Scientist: The binder covers two helical stretches and their adjoining loops on 30S ribosomal protein S30 from Cellvibrionaceae.

The target is MRSPNAIVYRDIDASQALNHTIHRKLDKLNRFCDQINSSRVVLGTPHQHSNKGKLFRAQIELGIKGQPVILHQDNASLHIAVRDLFKAAERKLKEVSGKRADHGHEKPQLDLGEDLH

The starting minibinder, of 63 residues, is PEEYEMILKSFVRNMKAGPKEKLNAILLFADNGEEYKEIGKRVAREMLGVSDAEFEKAFKEFQ

Predicted complex (target, then binder):
Amino acid sequence: MRSPNAIVYRDIDASQALNHTIHRKLDKLNRFCDQINSSRVVLGTPHQHSNKGKLFRAQIELGIKGQPVILHQDNASLHIAVRDLFKAAERKLKEVSGKRADHGHEKPQLDLGEDLH
Amino acid sequence: PEEYEMILKSFVRNMKAGPKEKLNAILLFADNGEEYKEIGKRVAREMLGVSDAEFEKAFKEFQ
Repeated sequence: MRSPNAIVYRDIDASQALNHTIHRKLDKLNRFCDQINSSRVVLGTPHQHSNKGKLFRAQIELGIKGQPVILHQDNASLHIAVRDLFKAAERKLKEVSGKRADHGHEKPQLDLGEDLH
Repeated sequence: PEEYEMILKSFVRNMKAGPKEKLNAILLFADNGEEYKEIGKRVAREMLGVSDAEFEKAFKEFQ
């Protein structure tokens, strides 16, 4: 069963191409970690007003057994922010599961702890 | 499928951004898999004039 997914655009135009990319990246996270029961991606800006030129924020909320993981990335490029967000999400999920000793190369299955700072 | 190429072209055409950000959008799409990479390479060449060699270098750095 697929986890509920939502993509929210705040103050920027929605994009079918970007929706497709984000859905694929979310599917990858779900295959990588089967304990994700919900996900939400929010694309927008970090402030209503930005004095340093236009910045974009990509944020992800992952529901993992009632203990959410929330990450964001800011960048002058929306698409770089999205790239970096999913890289950070993968790293965070590995960090959580890395507390369980793992022996092989590229193990696809992860155990997620609830102990995130 | 083949409609993804048309969707990507439309998105890039309508982006109010310079060529660098348009390339970033294409690279992000290409990162979805090999078939998407081939689509991205064509779109970058046709719309931005980016050679296949330049695309490969940018894609490697993007990953």

Colleague: That target surface spans D13 to K25 and S77 to K87. Every structure and binding outcome here is predicted rather than measured. Each mutant is compared with its parent, the best design so far.

Scientist: Do the binder mutations D31W and Y36Q improve recognition of the target?

Colleague: No, predicted recognition worsens sharply. In the parent, D31 forms a salt bridge with target K25, while Y36 lies against target H20 and R24, hydrogen-bonding to the histidine. The mutant has no reliable placement, and either mutation could be responsible.

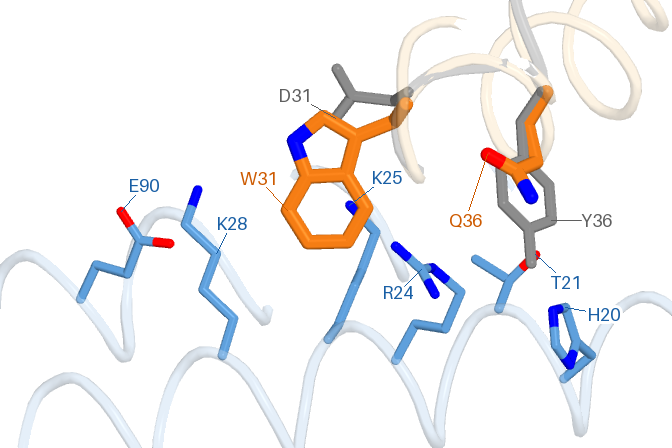
Y36Q and D31W overlaid on the parent's pose near target H20, R24 and K25, with old side chains gray, new ones orange and target residues blue. Only one of the repeated predictions is pictured each time, with dashes for its possible hydrogen bonds; a bond that most other predictions lack is treated as absent in the text.

Scientist: Is N32Y likely to strengthen binding?

Colleague: No, it is expected to weaken it greatly. N32 nestles against target T21 and R24 and hydrogen-bonds to both, reaching R24 through its own backbone. With tyrosine, docking becomes uncertain, perhaps because the ring is too bulky.

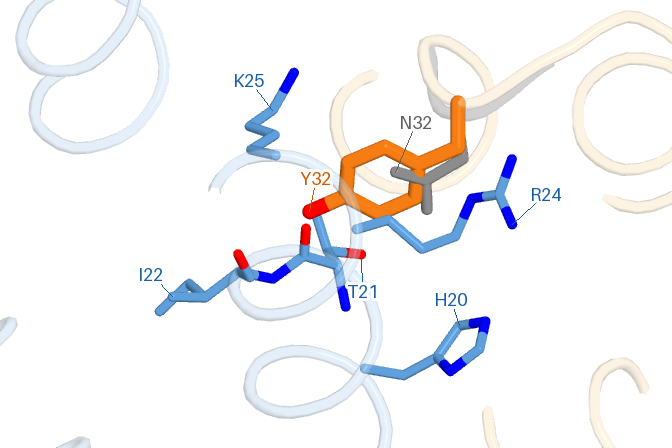
N32Y overlaid on the parent's pose near target T21, R24 and K25.

Scientist: Is Y4H an improvement or a regression?

Colleague: Neither; predicted binding is on par. Either ring rests against target H20, which may explain the tolerance. The parent stays.

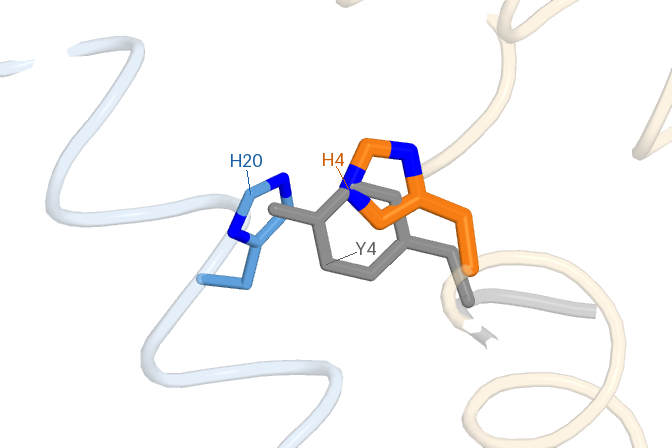
Y4H beside target H20.

Scientist: Does E2P confer better recognition?

Colleague: Yes, modelled recognition improves, and E2P is carried forward. Neither residue makes a lasting target contact, so contacts don't explain it. Proline often suits the start of a helix and might stabilize the binder's first one.

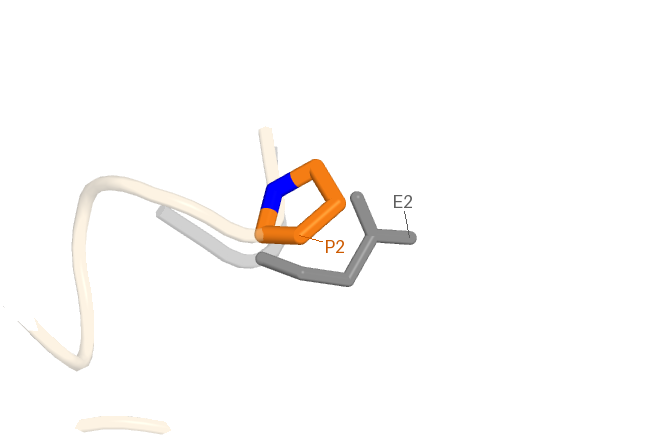
E2P, with no target residue close enough to draw.

Scientist: Are M15S and L28Y likely to strengthen binding?

Colleague: No, predicted binding is far weaker. M15, in a loop, only grazes target H79, but L28, in helix 2, sits among target T21, H79, V82 and R83. No convincing complex emerges. Crowding by tyrosine is plausible, though the mutations aren't separated.

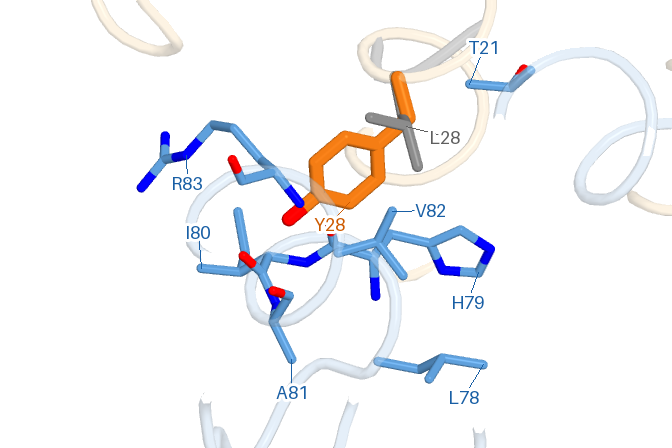
L28Y overlaid on the parent's pose among target T21, H79, V82 and R83.

Scientist: Is E21T a step forward or back?

Colleague: A large step back in predicted binding. From helix 2, E21 hydrogen-bonds to target S77 and H79 and to the backbone of L78 and H79. Threonine, shorter and uncharged, probably cannot sustain that network, and the binder's position becomes uncertain.

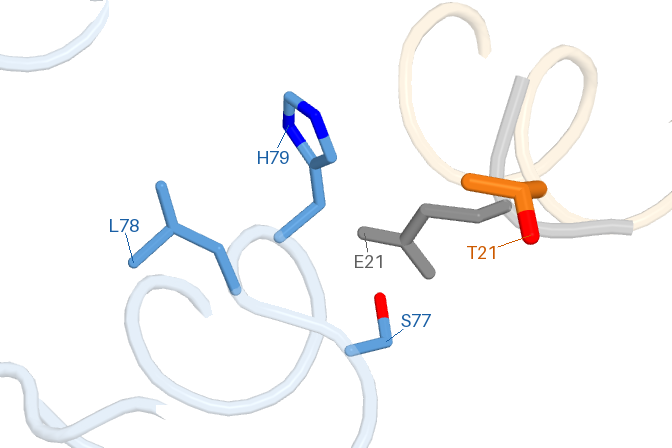
E21T beside target S77, L78 and H79.

Scientist: Do F11M, L28K and F29L improve recognition?

Colleague: No, computed recognition is much worse. In the parent, F11 on helix 1 touches target S15, A17 and H79, while F29 brushes target A17, H20 and T21. The mutant cannot be placed reliably. Burying lysine's charge in L28's niche could be costly, but the other mutations may contribute.

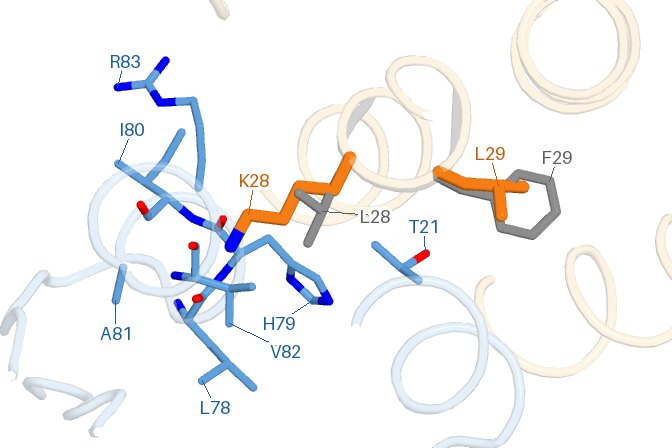
L28K and F29L overlaid on the parent's pose near target T21, H79, V82 and R83.

Scientist: Is K41R likely to tighten binding?

Colleague: No, it is predicted to be about neutral, so the parent stays. This helix 3 position keeps its positive charge, and neither side chain steadily engages the target.

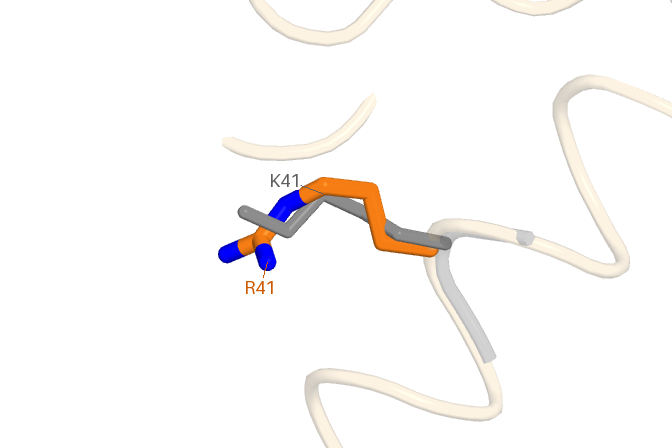
K41R, with no target residue near enough to show.

Scientist: Is the L28Q mutant an improvement or a regression?

Colleague: A severe predicted regression. Leucine's fit against target T21, H79, V82 and R83 gives way to uncertain docking. Glutamine is similar in size but polar, suggesting that this niche needs a hydrophobic side chain.

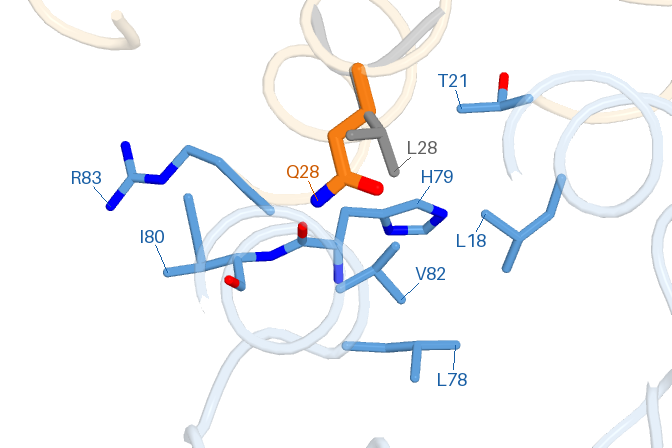
L28Q overlaid on the parent's pose among target T21, H79, V82 and R83.

Scientist: Do Y36S, G40A and A53K confer improved recognition?

Colleague: No, predicted recognition worsens. Serine loses Y36's hold on target H20 and only skims R24, although binder F29 now leans on H20. Positions 40 and 53, in helices 3 and 4, have no persistent target contact before or after. Losing the ring is a plausible cause, but it isn't isolated.

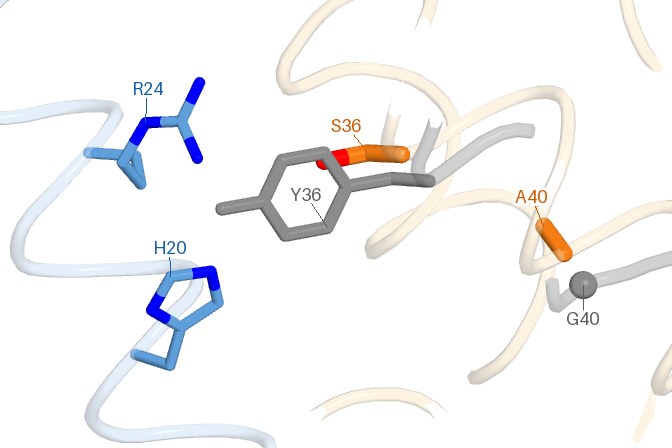
Y36S and G40A with target H20 and R24.

Scientist: Are F11L and A25L likely to strengthen binding?

Colleague: No, they are expected to weaken it greatly. Binder F11 and A25 both meet target H79, and the mutant finds no dependable pose. Leucine may overfill alanine's space on helix 2, though altered packing at position 11 could matter too.

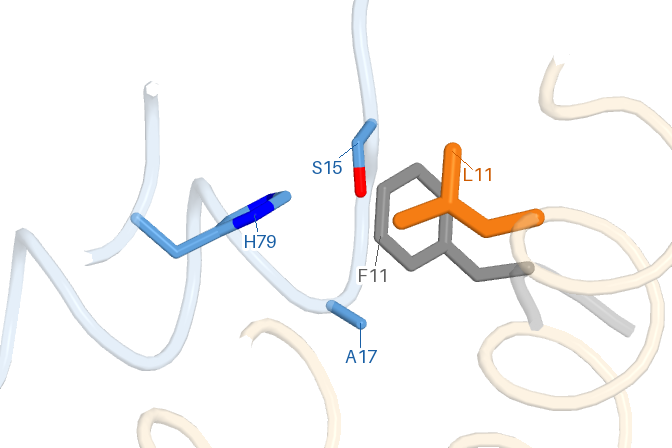
F11L near target S15, A17 and H79.

Scientist: Is I7F with E21S a gain or a loss?

Colleague: A heavy loss in modelled binding. The binder shifts: I7 lies against target Q16 and A17, whereas F7 meets E61, P68, V69 and I70. S21 keeps none of glutamate's hydrogen bonds, and binder F11 and Y36 lose target A17 and R24, respectively. Losing the glutamate anchor may permit the move, although the larger F7 could also drive it.

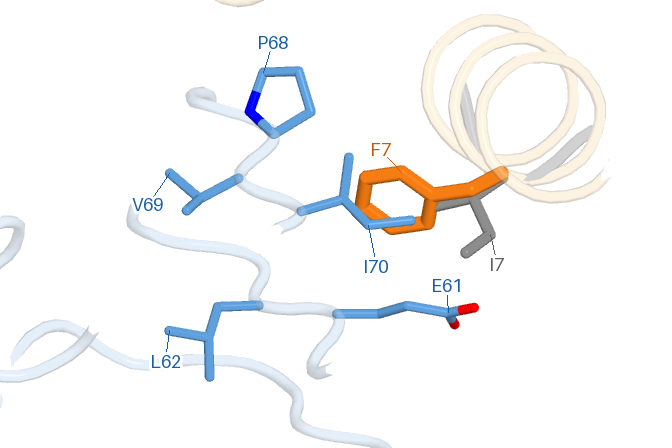
I7F near target E61, P68, V69 and I70, with the parent overlaid on the new pose.

Scientist: Do D31E, Y36Q and F62D improve recognition?

Colleague: No, predicted recognition falls steeply, leaving no trustworthy pose. D31E keeps the charge that pairs with target K25, but Y36Q removes the ring against target H20 and R24. F62D puts an acid where a helix 4 ring covers target I80 and R83. Lost aromatic packing may be the cost, though no single mutation can be blamed.

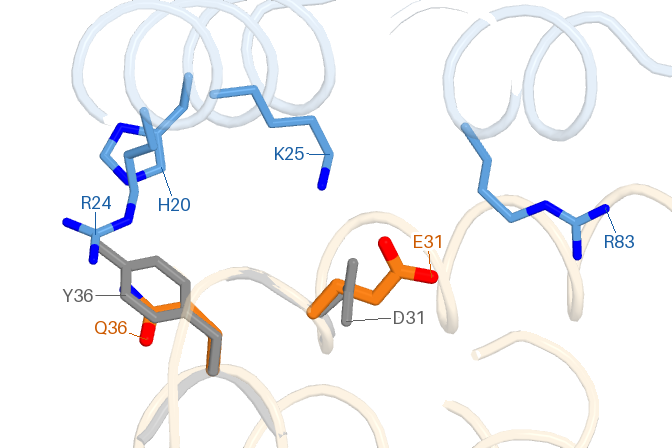
Y36Q and D31E overlaid on the parent's pose near target H20, R24 and K25.

Scientist: Is E21Q likely to strengthen binding?

Colleague: No, computed binding is far weaker. Glutamine trades the network at target S77, L78 and H79 for a hydrogen bond to the A76 backbone, and binder F11 loses target A17. Since the length hardly changes, the charged carboxylate, a strong hydrogen-bond acceptor, seems to be what matters.

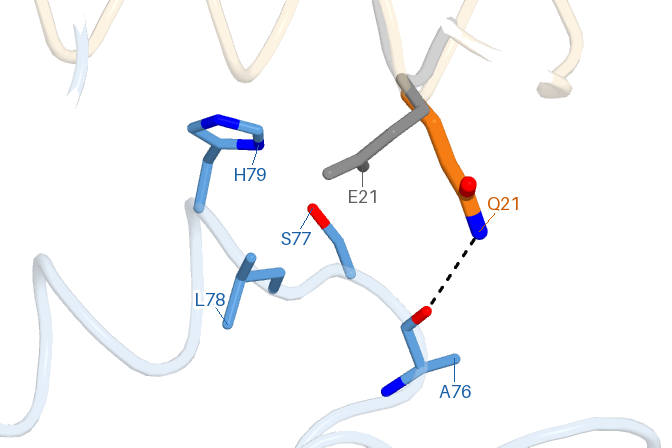
E21Q beside target A76, S77, L78 and H79.

Scientist: Is the Y4L, N24T, N32D mutant an improvement or a regression?

Colleague: A predicted improvement, and it becomes the parent. L4 still touches target H20. T24 keeps target I80 but drops the hydrogen bond to S77. D32 exchanges contacts with target T21 and R24 for a salt bridge to K25. The backbone of binder F29 gains a hydrogen bond to target R24, while E21 loses its bonds to the target backbone and Y36 its bond to H20. An acid facing this basic patch may outweigh those losses, but the credit belongs to the set.

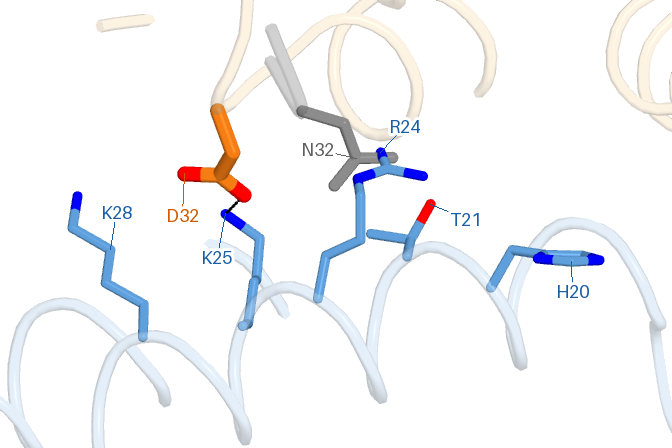
N32D near target T21, R24 and K25.

Scientist: Do F11S and D32E confer better recognition?

Colleague: Yes, predicted recognition improves, and both are kept. S11 gives up the ring's contacts with target S15 and H79, stays against A17, and hydrogen-bonds to the Q16 and A17 backbone. The longer E32 forms salt bridges with target R24 and K25 and touches T21, while binder D31 loses its bridge to K25. Binder M15 and F29 settle against target H79 and A17, respectively, and Y36 regains its H20 hydrogen bond. Either mutation's new polar contacts could explain the gain.

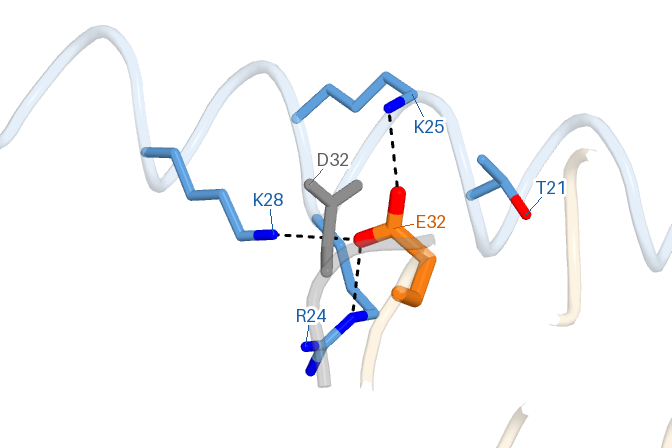
D32E near target T21, R24 and K25.

Scientist: Which design ranks best overall?

Colleague: The one carrying E2P, Y4L, F11S, N24T and N32E. Its modelled interface is confident, and it is predicted to bind far better than the start.

Its sequence is PPELEMILKSSVRNMKAGPKEKLTAILLFADEGEEYKEIGKRVAREMLGVSDAEFEKAFKEFQ

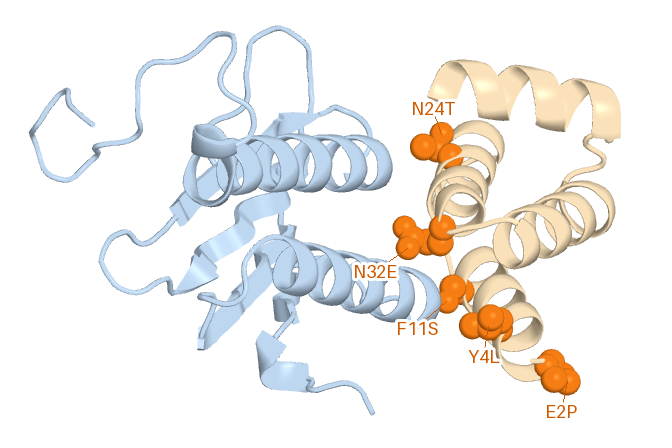
The final complex, with the target pale blue, the binder pale orange and side chains that differ from the start as orange spheres.

Scientist: What does this target want from a binder?

Colleague: The predictions most clearly favor glutamate at binder position 21, bonding to target S77 and H79, and hydrophobic leucine at 28, between the target's helices. From combined mutations, they also favor glutamate at 32 for target R24 and K25, tyrosine at 36 against target H20, serine at 11 for the target backbone, and a small residue at 25. Away from the interface, they prefer proline at 2.

Around the rim, binder L4, I7, T24 and F62 cover target H20, A17, I80 and R83, respectively, and binder K16 pairs with target D13. The predictions argue against neutralizing position 21, putting polar or bulky residues at 28, placing a large ring at 32, or removing the ring at 36.